# Mutating a nanobody against a YtkA-like domain

The target is a YtkA-like domain-containing protein from unclassified Elusimicrobiota.

Target sequence: MKKVLIGMTLLPVLFACSKGPGQPPSEGDLRSGPAAAAVLEEGEKTALPDGGYFTWKFSEKPKLGVIIINLQAFGPDGKPDTAYGLVGEFGMPSMKYHDSGPKPFILSRKGHYLLPVEFSMAGEWEIVIRVSREGKEIYEGRKLLTI

Starting nanobody, numbered sequentially: DVQLVESGGGLVQAGGSLRLSCAASGFTSPYYALYWGRQAPGKGREWVSGIEPGTSATAYASSVKGRFTISRDNAKNTLYLQMNNLKPEDTALYYCVKVEVISEPGYTPESLSYYWGQGTQVTVSS

Predicted complex (target, then binder):
Amino acid sequence: MKKVLIGMTLLPVLFACSKGPGQPPSEGDLRSGPAAAAVLEEGEKTALPDGGYFTWKFSEKPKLGVIIINLQAFGPDGKPDTAYGLVGEFGMPSMKYHDSGPKPFILSRKGHYLLPVEFSMAGEWEIVIRVSREGKEIYEGRKLLTI
Amino acid sequence: DVQLVESGGGLVQAGGSLRLSCAASGFTSPYYALYWGRQAPGKGREWVSGIEPGTSATAYASSVKGRFTISRDNAKNTLYLQMNNLKPEDTALYYCVKVEVISEPGYTPESLSYYWGQGTQVTVSS
Repeated sequence: MKKVLIGMTLLPVLFACSKGPGQPPSEGDLRSGPAAAAVLEEGEKTALPDGGYFTWKFSEKPKLGVIIINLQAFGPDGKPDTAYGLVGEFGMPSMKYHDSGPKPFILSRKGHYLLPVEFSMAGEWEIVIRVSREGKEIYEGRKLLTI
Repeated sequence: DVQLVESGGGLVQAGGSLRLSCAASGFTSPYYALYWGRQAPGKGREWVSGIEPGTSATAYASSVKGRFTISRDNAKNTLYLQMNNLKPEDTALYYCVKVEVISEPGYTPESLSYYWGQGTQVTVSS
């Protein structure tokens, strides 16, 4: 097996507002998670329903190319916690064919959660972070940014 | 060297099932994610499903959610994809991917390395 760089190709882009014929609970809501989607802010604590929280940041100022999201999660006791399941999704709301689809974050040796995000063109991007505990989704939040 | 070898593909009628396997070897780090991708003839590559072994977090593309199940056997270092209710549009070369975290002690930012298998063909007849 030879080492192959860059695995993920561009995927269909989903609109920021998910919509489909015959989906009753999608009243302009992009999610059907446990709570209405919240706005994520880099570097700020984001509270979780179980009493935990997380912070996240980009590995560098976002630009064209692959940028890593680094997320640290903390349990209700305020201590670092790696039992949360983290799934991310990113795409351009204006382009339905430029969407990563949901991907799990990768747990690192440092106990951080990492997600590679590919910004393939300039424009508005949306990043969605979903958090689960014991297999149940407990949080969903979004970040809009311009590259 | 990391090696990823897929198996379990074949010809199946619509509505049928297949179970794909990905035998993984050569791992030097416990910090990685595994996923399945696929590529249909004349189309780009499509991410299908992934699993993060440390947290057991899973995710599925909307086109397969509810029909496909990703799982892992830690003792055998084997990734599985159970595919039920197969449709002609599921016809593709299915391959597994390992995404490994590269961490250095101290300051160095963490980075990622990707490894690919050769793939196993799935053909769903109508």

All structures and binding outcomes here come from computation, not measurement.

## Trial 1: Y32P, E52D, S113G, Y114R

Together, these mutations are predicted to destabilize the complex severely. In CDR2, E52 packs against target I106 and L107 and hydrogen-bonds to the L107 backbone, which a shorter aspartate may not reach. Y32 grazes the same residues, Y114 touches target I6, and S113 has no steady partner. The mutant has no reliable pose, and no single mutation can be blamed.

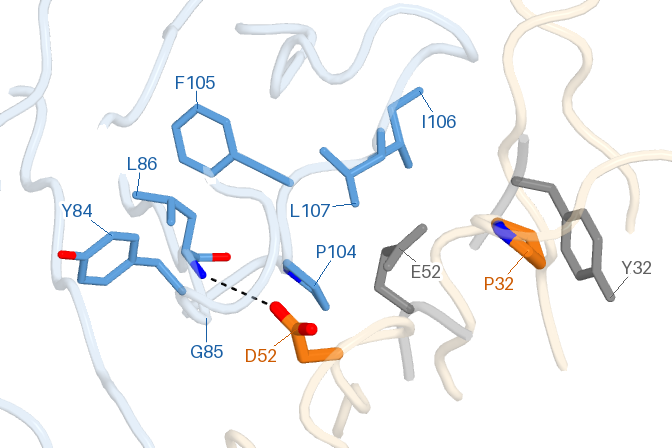
E52D and Y32P near target P104 to L107, with old side chains gray, new ones orange and target residues blue. Dashes in these pictures mark polar contacts in a single prediction; the text counts only contacts that most of the models share.

## Trial 2: Y31T

Y31T is predicted to bind much more weakly. The CDR1 tyrosine lies against target S108 and R109, where a strand gives way to a loop. Threonine keeps a hydroxyl but probably cannot cover that surface, and no dependable pose emerges.

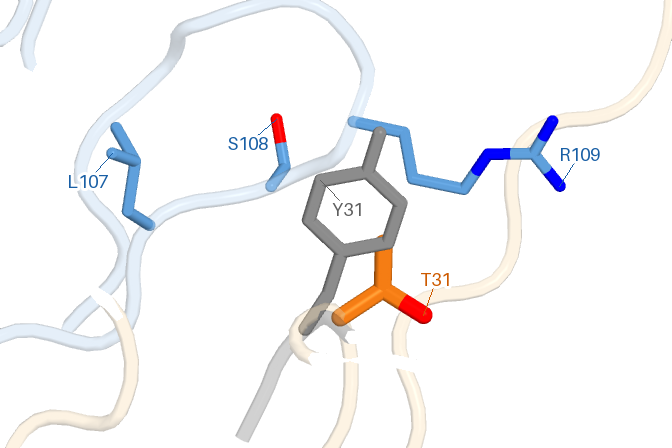
Y31T beside target L107, S108 and R109.

## Trial 3: Y31D

Predicted binding also diminishes sharply with Y31D. A negative charge might seem a good match for target R109, yet the model cannot place this binder confidently. Both substitutions suggest that the broad ring of Y31 matters more than a small polar group.

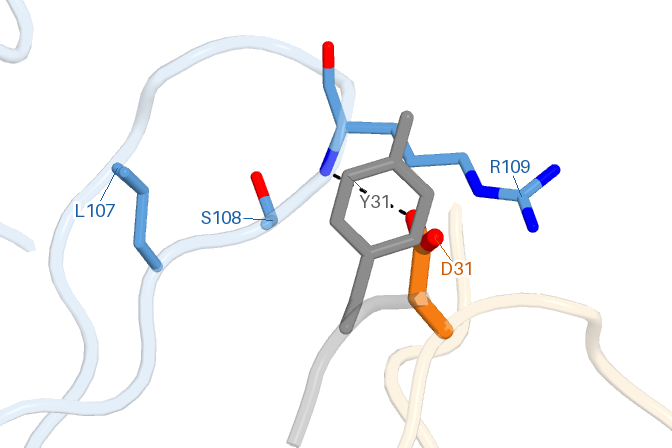
Y31D with target L107, S108 and R109.

## Trial 4: Y31E, A59M, E110Y, Y114I

This combination is predicted to destabilize the complex greatly, leaving the pose uncertain. It removes the Y31 ring again, enlarges A59 against target V87 and P102, and replaces Y114 beside target I6. It also takes away E110, which hydrogen-bonds to target S108. Losing Y31 could be enough, but the effects cannot be separated.

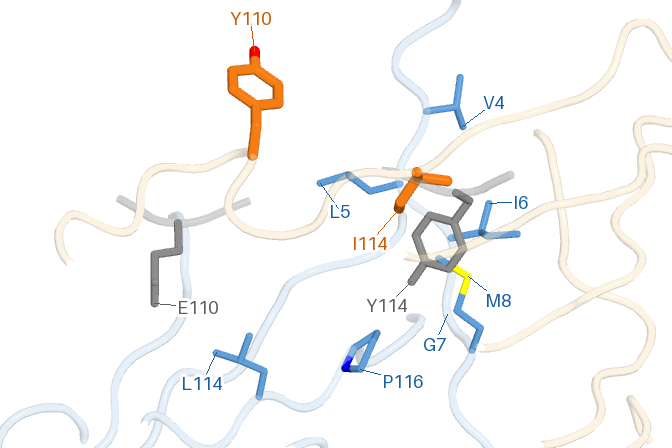
Y114I and E110Y, shown with target V4 to M8, L114 and P116.

## Trial 5: E110N

With E110N, the nanobody is predicted to bind more weakly. The CDR3 glutamate hydrogen-bonds to target S108 and rests against target K110. Asparagine is shorter and neutral, so lost reach or charge may be responsible, though its placement is too uncertain to tell.

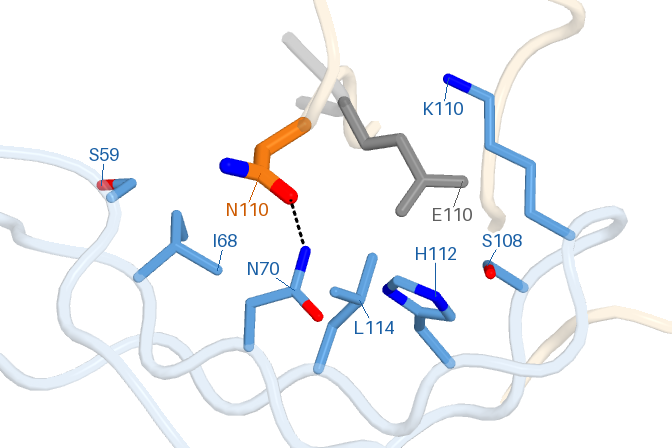
E110N near target S108, K110, H112 and L114.

## Trial 6: E52I

E52I is predicted to diminish binding. Isoleucine might suit the hydrophobic target I106 and L107, but its side chain cannot reproduce glutamate's hydrogen bond to the L107 backbone. A polar group may fit better here, although no trustworthy pose is available to confirm it.

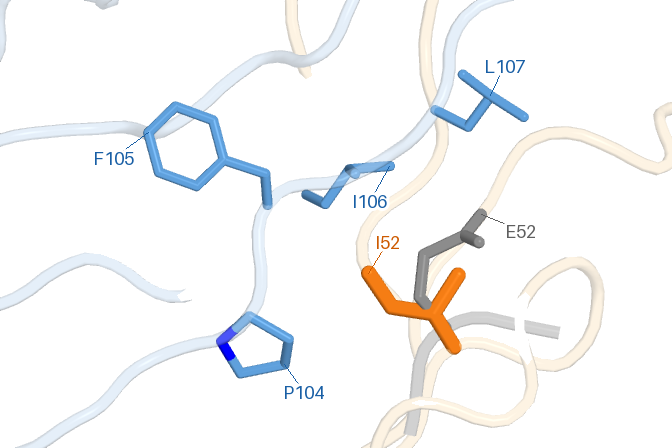
E52I alongside target P104, F105, I106 and L107.

## Trial 7: A57V

A57V is predicted to stabilize the complex greatly. In CDR2, alanine only brushes target G85, L86 and P104, whereas valine packs against G85 and P104. Glycine has no side chain, so valine's extra methyl groups plausibly fill space above it.

Elsewhere, binder A59 gains contact with target P104 and binder S103 forms a backbone hydrogen bond with target R109, while Y114 leaves target I6. This becomes the best design so far.

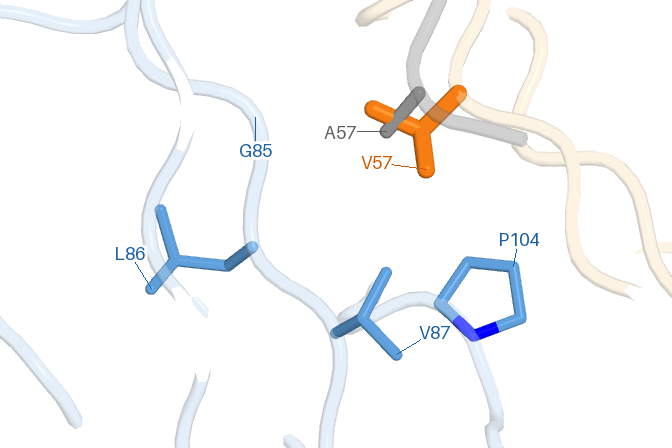
A57V with target G85, L86, V87 and P104.

## Trial 8: E52I, E110D, S111Y, Y114M

Added to the A57V design, these mutations are predicted to diminish binding drastically. E52I again removes the hydrogen bond to target L107, and E110D shortens the partner of target S108. S111, which skims target I68, becomes bulky, and Y114 loses the ring now resting on target P116. With no credible pose, their individual effects remain unknown.

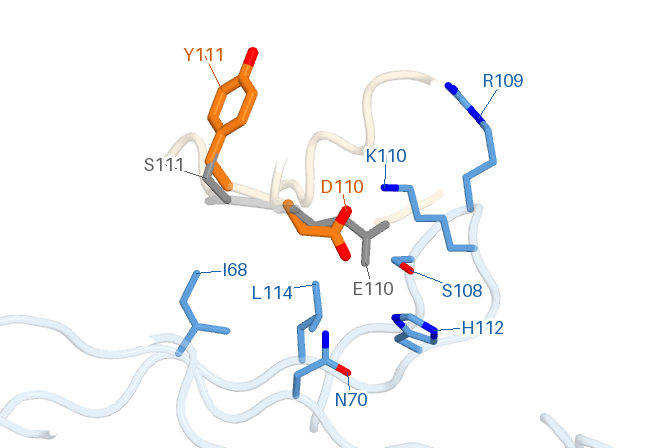
E110D and S111Y near target I68, N70, S108 and K110.

## Trial 9: G54K

The G54K mutant is predicted to bind more tightly. Glycine makes no steady contact from this CDR2 position, but lysine reaches target L107. Its long hydrocarbon stem can pack against leucine while the charged tip stays in water, which may explain the gain. G54K joins A57V in the best design so far.

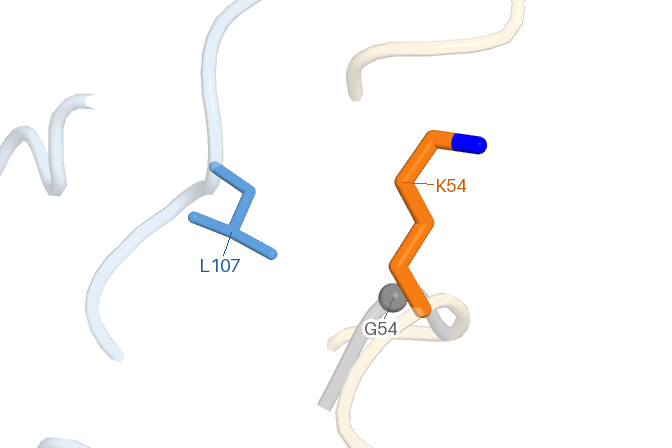
G54K and target L107, with the old binder laid onto the new pose.

## Trial 10: A59L

A59L is predicted to destabilize the complex. Alanine sits against target loop residues P102 and P104, and leucine additionally reaches V87 and K103. However, the pose shifts, bringing new contacts for binder E52 and E110 and separating framework R45 from target L14. Leucine may be too bulky to sit here without displacing the binder, so A59 stays.

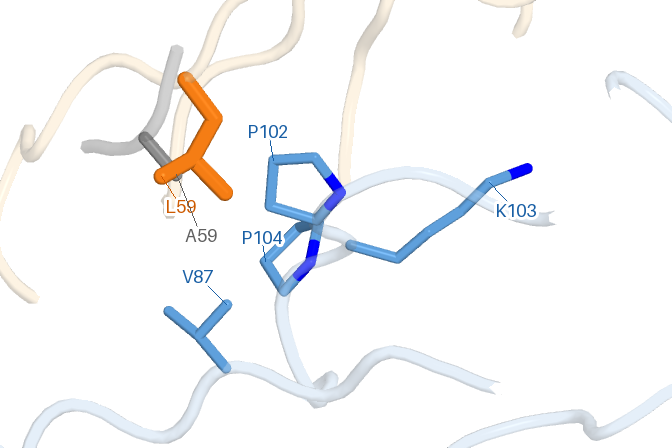
A59L among target V87, P102, K103 and P104.

## Trial 11: S29Y

S29Y is predicted to leave binding essentially unchanged. Neither serine nor tyrosine steadily touches the target from this CDR1 position. The pose shifts and binder R45 again loses target L14, with no evident cost. The mutation is not kept.

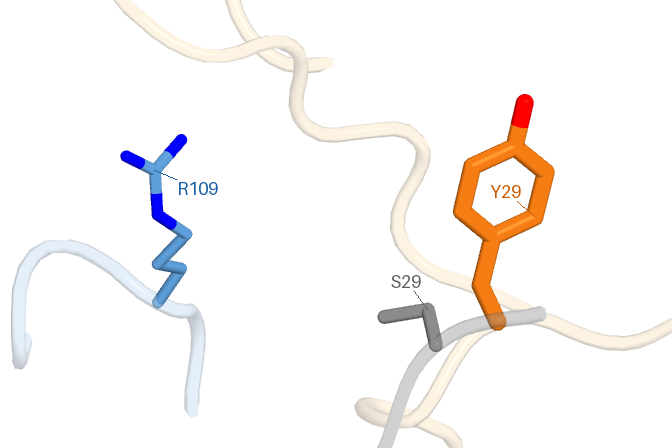
S29Y, shown with target R109.

## Trial 12: A33V, E52Q, S103N, S113K

This set is predicted to boost binding. V33 keeps alanine's contact with target I106 and extends to P104, a sensible hydrophobic match. Q52 remains polar but loses the hydrogen bond to target L107, so that bond is dispensable in this setting. N103 and K113 have no steady partners.

As the pose shifts, binder Y31 gains target L107, and binder E104 hydrogen-bonds to target S108 and the R109 backbone. Binder R45, V57 and V101 lose contact with target L14, P104 and I106, respectively. No mutation can take sole credit, and all four enter the best design so far.

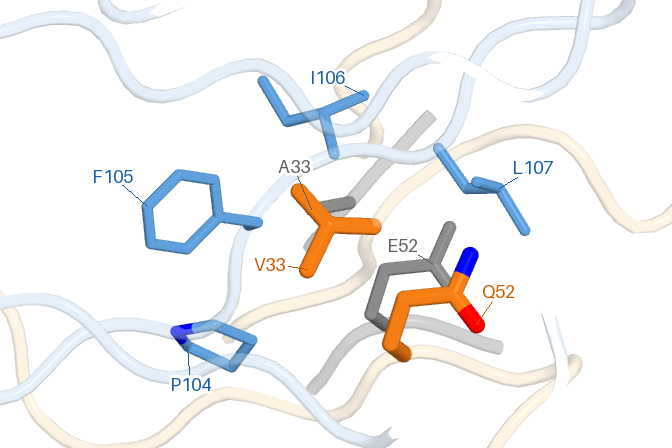
E52Q and A33V beside target P104, F105, I106 and L107.

## Trial 13: L112G

A large destabilization of the complex is predicted for L112G. The CDR3 leucine packs against target I106 and P116, and glycine leaves that hydrophobic patch without a steady partner. Binder Y107 also loses its hydrogen bond to target S108 and its packing there and on H112. This suggests that L112 anchors the surrounding loop.

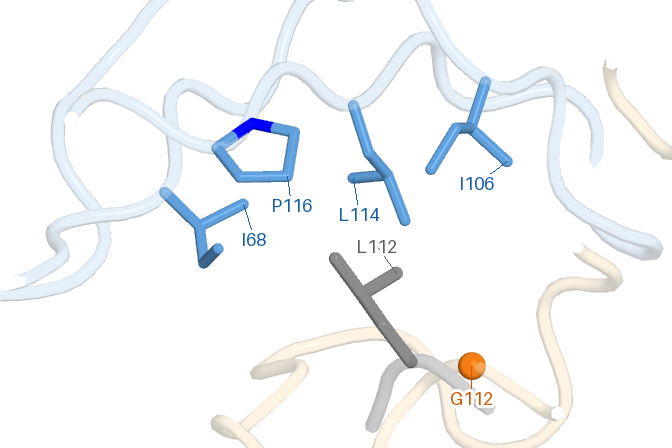
L112G near target I68, I106, L114 and P116.

## Trial 14: T28F, P30I, Y32D, P53V

These mutations together are predicted to stabilize the complex. Their direct contacts explain little: I30 grazes target L107, D32 gives up tyrosine's faint contacts, and positions 28 and 53 stay clear of the target.

However, binder Y31 gains a backbone-to-backbone hydrogen bond with target L107, and binder E104 packs against target S108. Replacing the prolines may let the loops settle differently, though no variant isolates this. All four are carried into the best design so far.

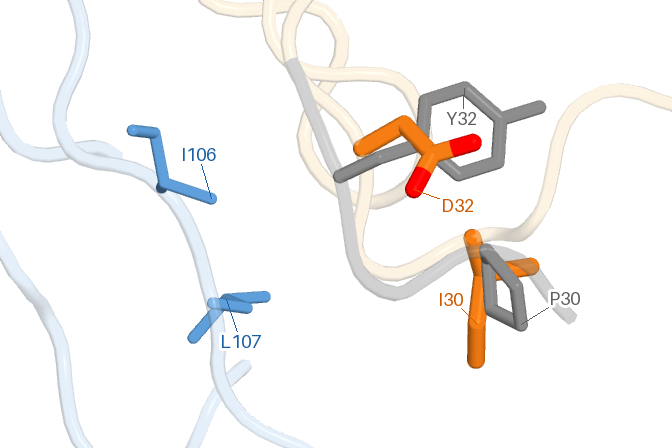
Y32D and P30I with target I106 and L107.

## Trial 15: E104D

E104D is predicted to have little effect on binding. The CDR3 glutamate hydrogen-bonds to target S108 and the backbone of R109 and K110, while the shorter aspartate holds no steady contact. Binder V101 regains target I106, but the contacts do not really explain why the loss is tolerated. E104 is retained.

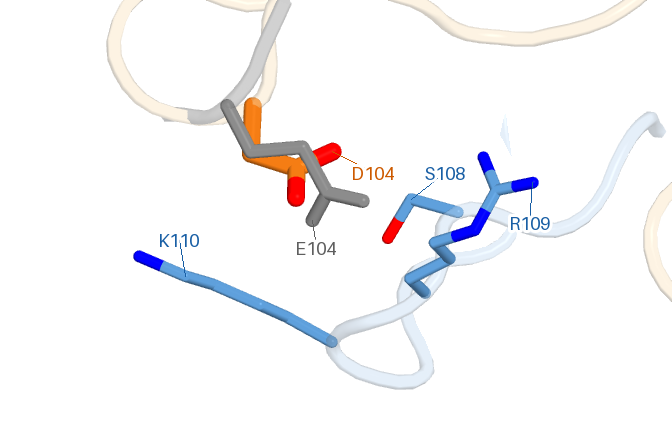
E104D beside target S108, R109 and K110.

## What the predictions favor for this target

The overall best design comes from trial 14. It has a confidently modelled interface and is predicted to bind far more tightly than the starting nanobody.

Final sequence: DVQLVESGGGLVQAGGSLRLSCAASGFFSIYDVLYWGRQAPGKGREWVSGIQVKTSVTAYASSVKGRFTISRDNAKNTLYLQMNNLKPEDTALYYCVKVEVINEPGYTPESLKYYWGQGTQVTVSS

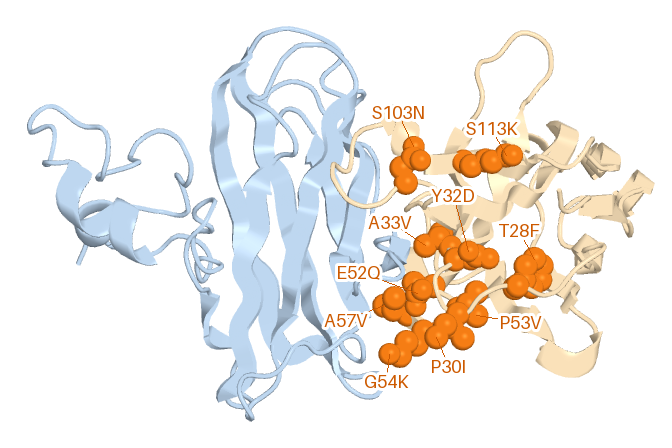
The final complex, with the target pale blue, the binder pale orange and side chains that differ from the start as orange spheres.

The interface centers on target P104 and the strand from I106 to S108. The predictions favor hydrophobic cover for I106, supplied by binder V33, V99 and L112, and a tyrosine at binder position 31 lying along target L107 to R109. Binder Y107 and E104 provide hydrogen bonds to target S108, although shortening E104 is tolerated.

In CDR2, the predictions favor a compact valine at 57 over target G85, a small alanine at 59 against the P102 to P104 loop, and a long lysine at 54 reaching target L107 and T82. Position 52 appears to suit a long polar side chain.

They disfavor small polar replacements for binder Y31, glycine at 112, isoleucine at 52, leucine at 59 and, at least in the starting design, asparagine at 110. Extra contacts alone do not guarantee tighter predicted binding, especially when the added bulk moves the binder.